Researcher: The target is a phasin protein from Desulfoluna, possibly just one domain of it. The site is a largely helical, highly charged surface with a loop near the C-terminus, and the binder is an antibody Fv.

Target sequence: MNQAFTDMMKGFDVWKSWDMSKNMEMFNTSDAARMGVRFIDFQKSAFNTTFDTMLKMQEQSQKVTTAFMAGNKGIPDSGRAFLDEWQAQLTSNQNEFRKYITDHYDRLIDMLEPKDKK

Starting binder: VH: QVQLVQSGAEVKKPGASVKVSCKASGYTFTRYPINWVRQATGQGLEWMGGMKIFIDIPGYAQKFQGRVTMTTNTAISTAYMELSSLRSEDTAVYYCVRMPRSYYGYSPDELFEPWGQGTLVTVSS VL: QSVLTQPPSASGTPGQRVTISCSGSSSDIGNGDVSWYQQLPGTAPKLLIYSDNKRPSGVPDRFSGSKSGTSASLAIGGLQSEDEADYYCAALLYGPFKSLVFGGGTRLTVL

Backbone model:
């Protein structure tokens, strides 16, 4: 699982195909830069909203699973511990993915914002 | 060098509004978000909201939604927080904080998070 | 809205190591990055730790942070009298707008 996420993140390194840093000086109007940053900020916000919704759905699914296990006394403690560890690892992997994607949006914003204002 | 200087202490009656200013210097004002945090006497810190200055987008904590307005005047590098319908429990020191461009980004060794000196707002009847 | 749970006080003697805990939930510590703040009496808070375990320039390496699941911890090694302060954990949430959830604070006393 962690190797699959690593491979997917290599595919997200798309800006090396686009040399944005060489073209920054061509975007030299504050209004164009502001519109570009608003667009990327909107995409970042949409990504995070979708991610939050997914995590809420996951939390509801976990509540259903917990209620099922509470009503089924045949499940040993080791099975409950495994489920808890799996859920913790899943959440950890999801947070690393969100962090990686969010950092790339922030780098794009940094490239578009004016740097030399007093 | 990098500095956030806030307006002075205020005394208000219940039901009034207060507007606290936060003047930034030593850096490019629009490149960093400003957050507002308050602290009642002897109590902990409470996040009120923040402002993405370059794109002029505020975000407010749910507790303050409808009572707080955050604005900026970029010509004078100043952020403002206005809190309306004041109550006695709003008595607190109000801080502005410059947030990093990305907490988790690119150059973490350059991360710097200056706080303003604080503005005491007292609400008394 | 939600508050992270910290012990209200901690103490240690000079030279010792003190650990301050911070407990949250899957919706804050479990879904965000943890920072720690030091507040000396009568002053504004100062950032000590960001991104769970990283130090800004100028913060001594005797301050360290860690995170496991929905809990975080600040460790202060080689305790010094100037470390007597209030310490706050915070979770920076990755929502549509990055927001902060603070802990209740821990008063550290150096004996």
């Amino acid at each position: 699982m962690n190797q699959a996420f690593t491979d997917m993140m290599k595919g997200f390194d798309v800006w090396k195909s686009w040399d944005m840093s060489k073209n920054m000086e061509m975007f030299n109007t504050s209004d164009a830069a502001r519109m570009g940053v608003r667009f990327i900020d909107f995409q970042k916000s949409a990504f995070n909203t979708t991610f939050d919704t997914m995590l809420k759905m996951q939390e509801q699914s976990q509540k259903v699973t917990t209620a099922f296990m509470a009503g089924n006394k045949g499940i040993p403690d080791s099975g409950r511990a495994f489920l808890d560890e799996w859920q913790a690892q899943l959440t950890s992997n999801q947070n690393e993915f969100r962090k990686y994607i969010t950092d790339h949006y922030d780098r794009l914003i940094d490239m578009l914002e004016p740097k030399d204002k007093k | 060098q990098v500095q956030l200087v806030q307006s002075g202490a205020e005394v208000k009656k219940p039901g009034a509004s207060v507007k606290v200013s936060c003047k930034a210097s030593g850096y490019t004002f629009t490149r960093y978000p400003i957050n507002w945090v308050r602290q009642a006497t002897g109590q902990g810190l409470e996040w009120m909201g923040g402002m993405k200055i370059f794109i002029d987008i505020p975000g407010y904590a749910q507790k303050f939604q409808g009572r707080v307005t955050m604005t900026t005047n970029t010509a004078i590098s100043t952020a403002y927080m206005e809190l309306s319908s004041l109550r006695s429990e709003d008595t607190a020191v109000y801080y502005c904080v410059r947030m990093p461009r990305s907490y988790y980004g690119y150059s973490p060794d350059e991360l710097f998070e200056p706080w303003g000196q604080g503005t005491l707002v007292t609400v008394s009847s | 809205q939600s508050v992270l749970t910290q012990p209200p006080s901690a103490s240690g003697t000079p030279g010792q190591r003190v650990t301050i805990s911070c407990s949250g939930s899957s919706s804050d510590i479990g879904n965000g990055d943890v920072s720690w703040y030091q507040q000396l009496p009568g002053t504004a808070p100062k950032l000590l730790i960001y991104s769970d375990n990283k130090r800004p320039s100028g913060v001594p390496d005797r301050f360290s942070g860690s995170k496991s699941g929905t809990s975080a911890s600040l460790a202060i090694g080689g305790l010094q009298s100037e470390d007597e302060a209030d310490y706050y954990c915070a979770a920076l949430l990755y929502g549509p707008f990055k927001s902060l959830v603070f802990g209740g604070g821990t008063r550290l006393t150096v004996l």

Modeller: Every structure and binding outcome here comes from computation, not measurement. Numbering is sequential along each chain; H: and L: mark the binder's heavy and light chains, and unprefixed residues are the target's.

Researcher: Take tyrosine in place of H:Ile55, which rests on Val37, Arg38 and Asp41, and glutamine in place of L:Gly30, whose backbone hydrogen-bonds to Asn95. Would this design bind less well than the starting baseline?

Modeller: Yes, less well, by prediction. The tyrosine reaches Ile109 but no longer packs against Arg38, and the glutamine trades the Asn95 bond for contact with Thr91. Either larger side chain might fit poorly.

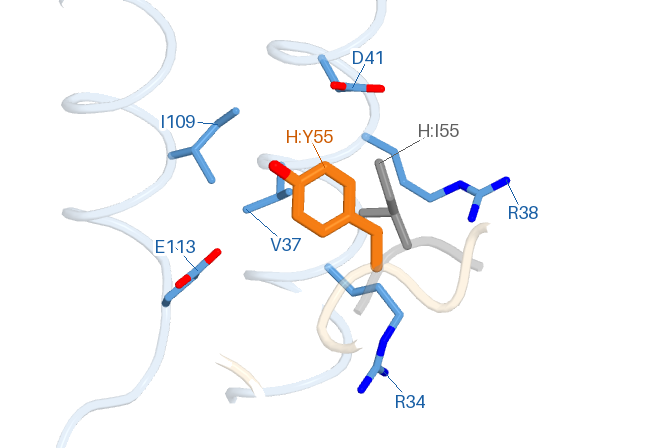
Tyrosine in place of H:Ile55 near Val37 and Arg38, with old side chains gray, new ones orange and target residues blue. Only one of the repeated predictions is pictured each time, with dashes for its possible hydrogen bonds; the text counts only contacts that most of the models share.

Researcher: H:Phe54 lies against Ala33, Arg34, Val37, Glu113 and Pro114; L:Asp33 pairs with Lys99; L:Tyr94 covers Arg98, Lys99 and Thr102. Is it harmful or helpful to put proline, methionine and glutamate in their respective places, with valine in place of H:Ile55?

Modeller: Very harmful, the prediction suggests. No reliable pose emerges. Removing two aromatic contacts and a salt bridge together may be too much.

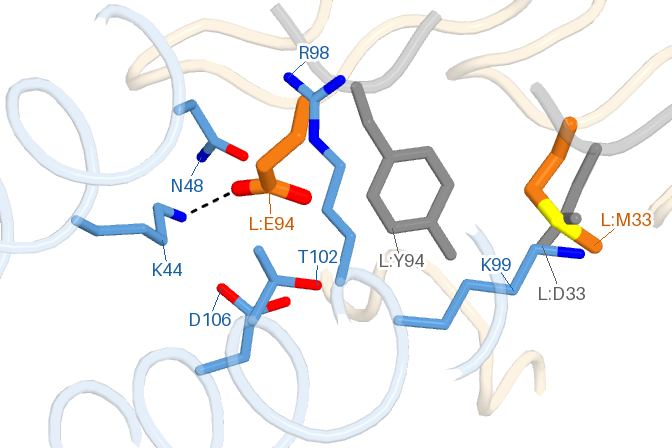
Glutamate in place of L:Tyr94 and methionine in place of L:Asp33, with Arg98 and Lys99.

Researcher: Consider glutamate in place of H:Arg31, which pairs with Asp110, arginines in place of H:Tyr104 and H:Gly105, both by Asp103, and lysine in place of L:Tyr94. Is this a worse binder?

Modeller: Yes, it is predicted to bind worse. The pose shifts and both arginines pair with Asp110, but the glutamate sits near Asp116 and the lysine near Lys99. Repulsion may outweigh the gains.

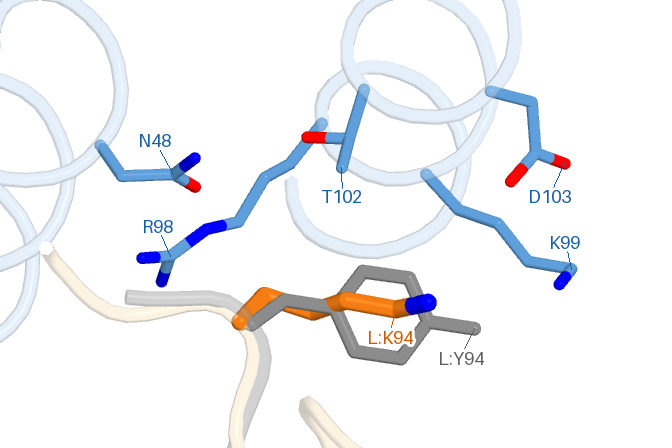
Lysine in place of L:Tyr94 near Arg98 and Lys99, with the old binder overlaid on the new pose.

Researcher: Next is lysine in place of H:Pro100, which has no stable contact, and serine in place of L:Pro96, which grazes Ser45, Asn48, Thr49 and Asp52. Would binding be weaker?

Modeller: No, the model has it binding better, so this becomes the baseline. In a shifted pose, the serine packs against Lys44, Ser45 and Asn48, its backbone bonding to Lys44. The lysine has no lasting contact, while H:Tyr103 gains Asp106 and Arg107. Removing prolines may let both CDR3 loops settle.

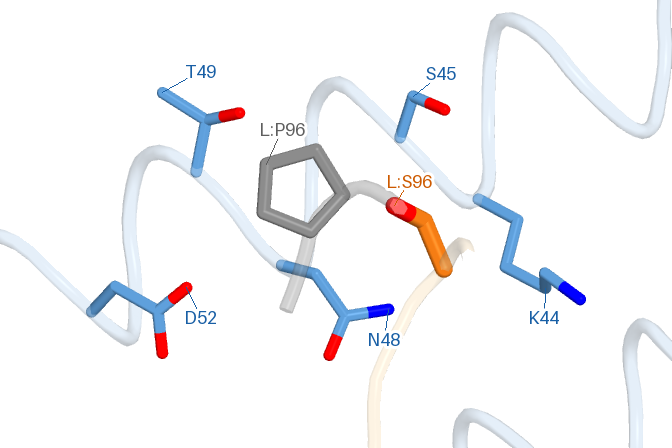
Serine in place of L:Pro96, with Lys44, Ser45 and Asn48.

Researcher: Now arginine in place of L:Asn31, which touches Asn95; glutamate in place of L:Lys98, which pairs with Asp106; and asparagines in place of H:Ser107, bonded to Asp103, and L:Gly32, without steady contact. Harmful or helpful?

Modeller: Helpful, as predicted binding goes, and all four carry into the new baseline. The pose moves again. L:Arg31 packs on Leu55 and Thr91 and hydrogen-bonds to Thr91, Gln94 and Asn95. L:Glu98 pairs with Lys44, despite nearby Asp106, while neither asparagine holds a contact. Arginine's reach and multiple donors plausibly suit that polar patch, though no mutation is isolated.

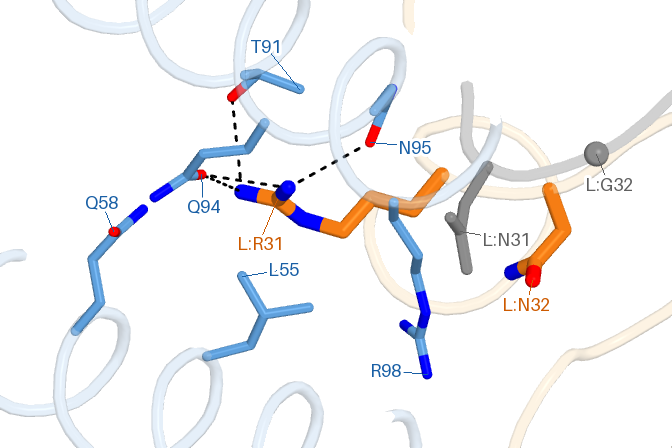
Arginine in place of L:Asn31 and asparagine in place of L:Gly32, with Leu55, Thr91, Gln94 and Asn95.

Researcher: H:Arg31 now pairs with Asp110, touches Lys115 and bonds to the backbone of Asp110, Glu113 and Pro114. Is the binder worse with leucine in its place, plus glutamate in place of H:Asp56, which skims Arg38?

Modeller: No, predicted binding is about the same, and the baseline stays. Leucine packs against Glu113 and Lys115, and the longer glutamate forms a salt bridge with Arg38, perhaps offsetting the lost bonds.

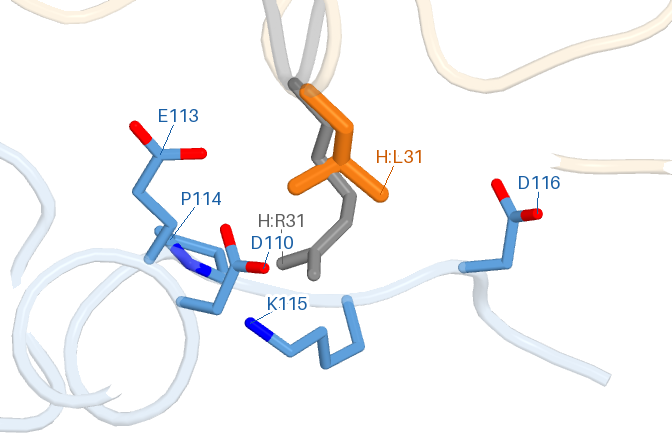
Leucine in place of H:Arg31, with Asp110, Glu113 and Lys115.

Researcher: Would phenylalanine in place of that H:Arg31, with threonine in place of H:Ile55 on Val37, bind less well?

Modeller: Yes, far less well in the model. The ring lies along Pro114, Lys115 and Asp116 without arginine's bonds. Threonine keeps Val37 and Arg38 but loses Asp41, and probably covers the valine less effectively.

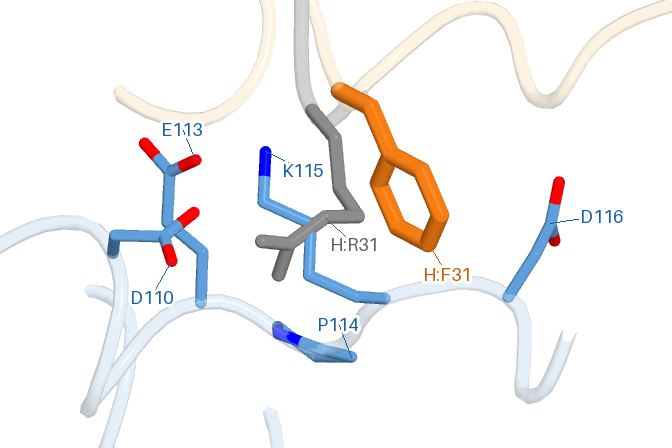
Phenylalanine in place of H:Arg31, with Pro114, Lys115 and Asp116.

Researcher: What about serine in place of L:Arg31, on its polar patch, and histidine in place of L:Ser96, whose backbone now bonds to Ser45: harmful or helpful?

Modeller: Harmful, by prediction. Histidine keeps the backbone bond, but serine reaches only Asn95, so the shorter side chain is the likelier cause.

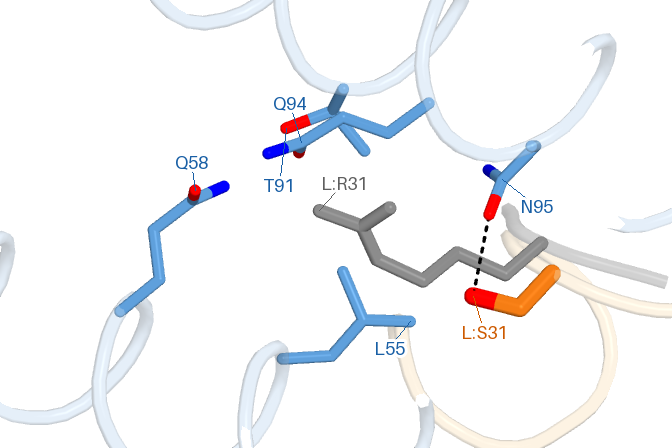
Serine in place of L:Arg31, with Thr91, Gln94 and Asn95.

Researcher: Take lysine in place of H:Arg101, which bridges Asp103 and Asp106; phenylalanine in place of H:Tyr103, bonded to Asp110; arginine in place of L:Tyr94, now on Asn48, Arg98 and Thr102; and proline in place of H:Thr28, which brushes the target's loop. Is this binder worse?

Modeller: Yes, it is expected to bind worse. Lysine pairs only with Asp106, phenylalanine lacks the hydroxyl for Asp110, and arginine brings positive charge near Lys99. Any of these could contribute; the proline only grazes Asp116.

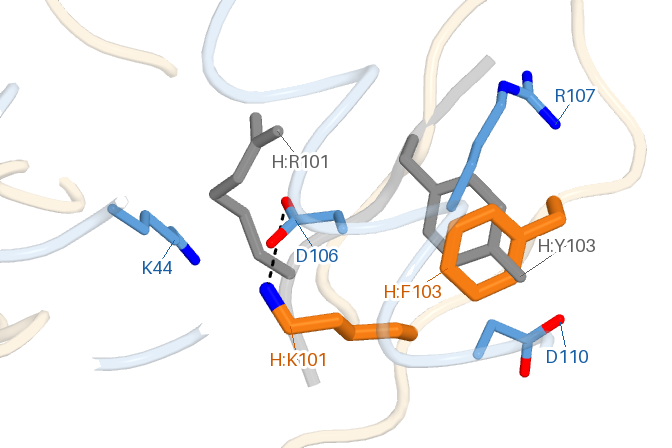
Phenylalanine in place of H:Tyr103 and lysine in place of H:Arg101 near Asp106 and Asp110, with the old binder overlaid on the new pose.

Researcher: Would leucine in place of H:Thr30, which skims Glu113, and tyrosine in place of L:Arg31, bonded to Thr91, Gln94 and Asn95, weaken binding?

Modeller: Yes, the computed binding is weaker. Leucine only brushes Pro114. Tyrosine packs on Thr91, Ser92 and Asn95 without the hydrogen bonds, suggesting that bulk alone is insufficient.

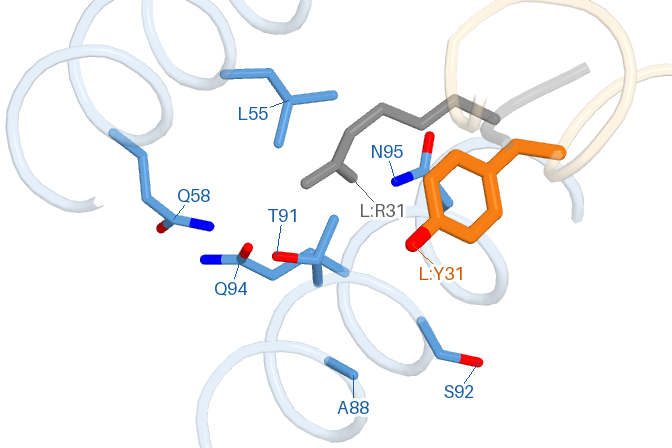
Tyrosine in place of L:Arg31, with Thr91, Ser92 and Asn95.

Researcher: Is methionine in place of H:Phe54, between Val37 and Pro114, harmful or helpful alongside arginine in place of L:Gly30, bonded to Asn95?

Modeller: Very harmful in the prediction. Methionine keeps only Val37 and Glu113, and arginine touches Thr91 but loses the Asn95 bond. A flexible chain probably cannot fill the space between helix and loop as the ring does.

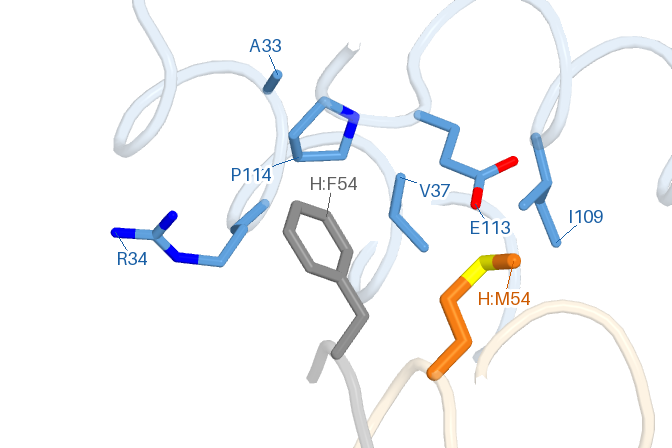
Methionine in place of H:Phe54, with Ala33, Arg34, Val37, Glu113 and Pro114.

Researcher: Consider tyrosine in place of H:Arg101, on its aspartates, with asparagine in place of L:Tyr94, proline in place of L:Gly95 and alanine in place of L:Ser96, a stretch facing Ser45, Asn48 and Arg98. Is the binder worse?

Modeller: Yes, much worse, the model says. The pose shifts; tyrosine, asparagine and proline make only glancing contacts, and alanine touches Ser45 without the backbone bond. Both CDR3 loops seem to lose their grip.

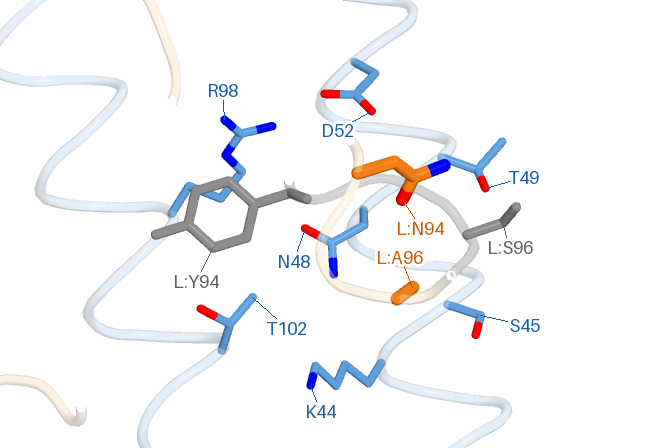
Asparagine in place of L:Tyr94 and alanine in place of L:Ser96, with Ser45, Asn48 and Arg98.

Researcher: Would tyrosine in place of L:Arg31, by Thr91, bind less well when paired with proline in place of L:Ser96, by Ser45?

Modeller: Yes, less well, as modelled. Proline keeps the Ser45 bond, while tyrosine packs on Leu55 and Thr91, again without hydrogen bonds. That points to arginine's polar tip, though the restored proline may also cost something.

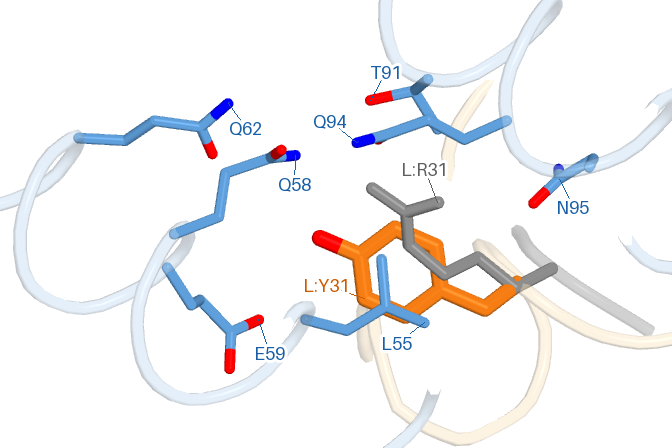
Tyrosine in place of L:Arg31, with Leu55, Thr91, Gln94 and Asn95.

Researcher: Now leucine in place of H:Phe54, on Val37; arginine in place of L:Tyr94, on Arg98; glycine in place of H:Tyr104 and threonine in place of L:Gly30, whose backbones bond to Asp103 and Asn95 respectively. Harmful or helpful?

Modeller: Harmful, the computation suggests. Threonine keeps its bond, but glycine does not, leucine misses Ala33 and Pro114, and arginine faces Arg98 and Lys99. Thinner packing and repulsion are both plausible causes.

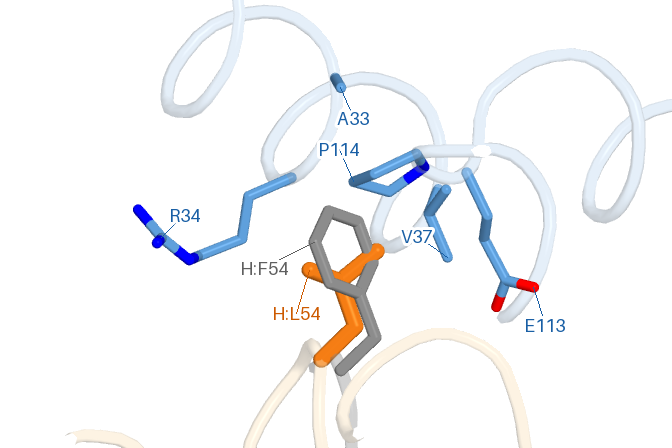
Leucine in place of H:Phe54, with Ala33, Val37 and Pro114.

Researcher: H:Tyr103 lies across Asp103, Asp106, Arg107 and Asp110. Is the binder worse with tryptophan in its place and glutamate in place of H:Tyr104, bonded to Asp103?

Modeller: No, it is predicted to bind about the same, and the baseline stands. Tryptophan keeps the packing without the Asp110 bond. Glutamate's backbone bonds to Asp103 and Arg107, perhaps offsetting its charge near Asp103.

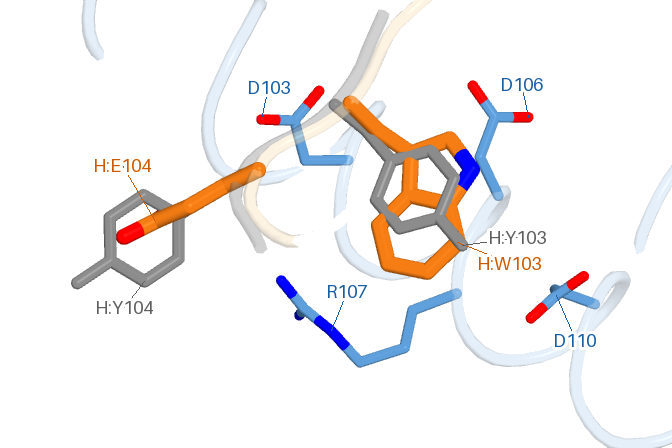
Tryptophan in place of H:Tyr103 and glutamate in place of H:Tyr104, with Asp103, Asp106, Arg107 and Asp110.

Researcher: Would arginine in place of H:Ser102, which grazes Lys99 and Asp103, and glutamate in place of L:Gly30, bonded to Asn95, bind less well?

Modeller: No, about as well by prediction, so neither is kept. Arginine finds no stable partner; glutamate touches Thr91 and preserves the Asn95 bond, which may matter more than side-chain size.

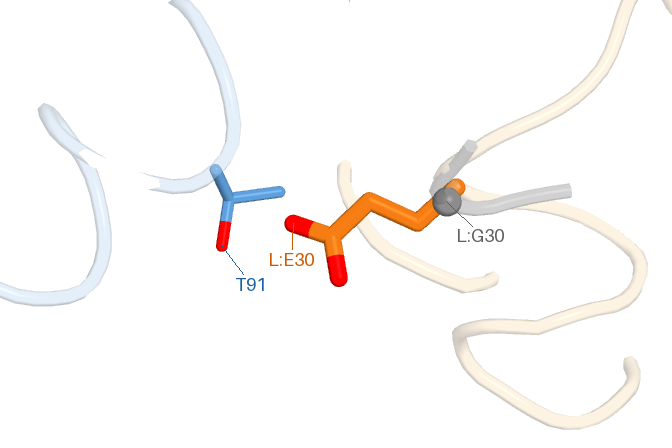
Glutamate in place of L:Gly30, with Thr91.

Researcher: Is leucine in place of H:Lys52, which pairs with Asp41, harmful or helpful with aspartate in place of H:Ser102, near Asp103?

Modeller: Severely harmful, the model indicates, with no trustworthy pose. Leucine cannot form the salt bridge, and aspartate might repel Asp103.

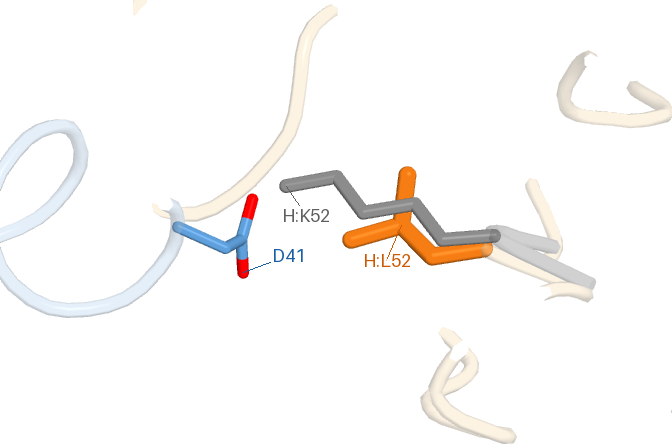
Leucine in place of H:Lys52 near Asp41, overlaid on the baseline's pose.

Researcher: Which design is best overall?

Modeller: The baseline with H:Lys100, H:Asn107, L:Arg31, L:Asn32, L:Ser96 and L:Glu98. Its modelled interface is confident, and it is predicted to bind far better than the start.

Final binder: VH: QVQLVQSGAEVKKPGASVKVSCKASGYTFTRYPINWVRQATGQGLEWMGGMKIFIDIPGYAQKFQGRVTMTTNTAISTAYMELSSLRSEDTAVYYCVRMKRSYYGYNPDELFEPWGQGTLVTVSS VL: QSVLTQPPSASGTPGQRVTISCSGSSSDIGRNDVSWYQQLPGTAPKLLIYSDNKRPSGVPDRFSGSKSGTSASLAIGGLQSEDEADYYCAALLYGSFESLVFGGGTRLTVL

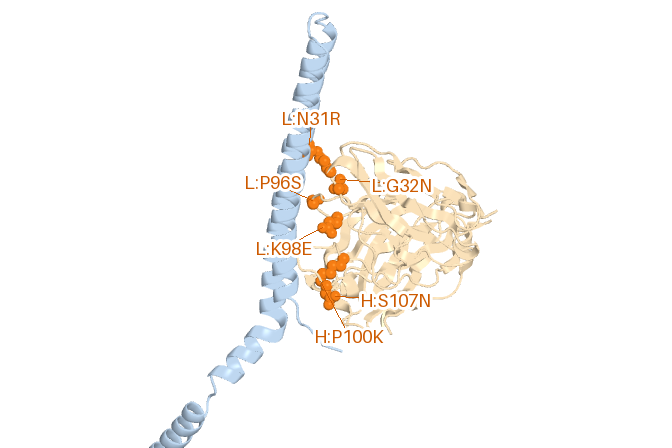
The final complex, with the target pale blue, the binder pale orange and changed side chains as orange spheres.

Researcher: What does this target want from a binder?

Modeller: The predictions favor hydrophobic packing around Val37, from an aromatic H:Phe54 and a branched H:Ile55. They favor positive charges facing the aspartates: H:Lys52 at Asp41, H:Arg101 at Asp103 and Asp106, and H:Arg31 and H:Lys100 at Asp110, with an aromatic at H:103 alongside. On the light chain, they favor L:Arg31's long hydrogen-bond donor, L:Tyr94's ring on Arg98, L:Ser96 by Ser45 and L:Glu98 opposite Lys44.

They disfavor replacing H:Phe54, losing the bonds of L:Gly30 or L:Arg31 to Asn95, and putting positive charge at L:94, near Arg98 and Lys99. Because the mutations come in groups, each single-position preference remains an inference.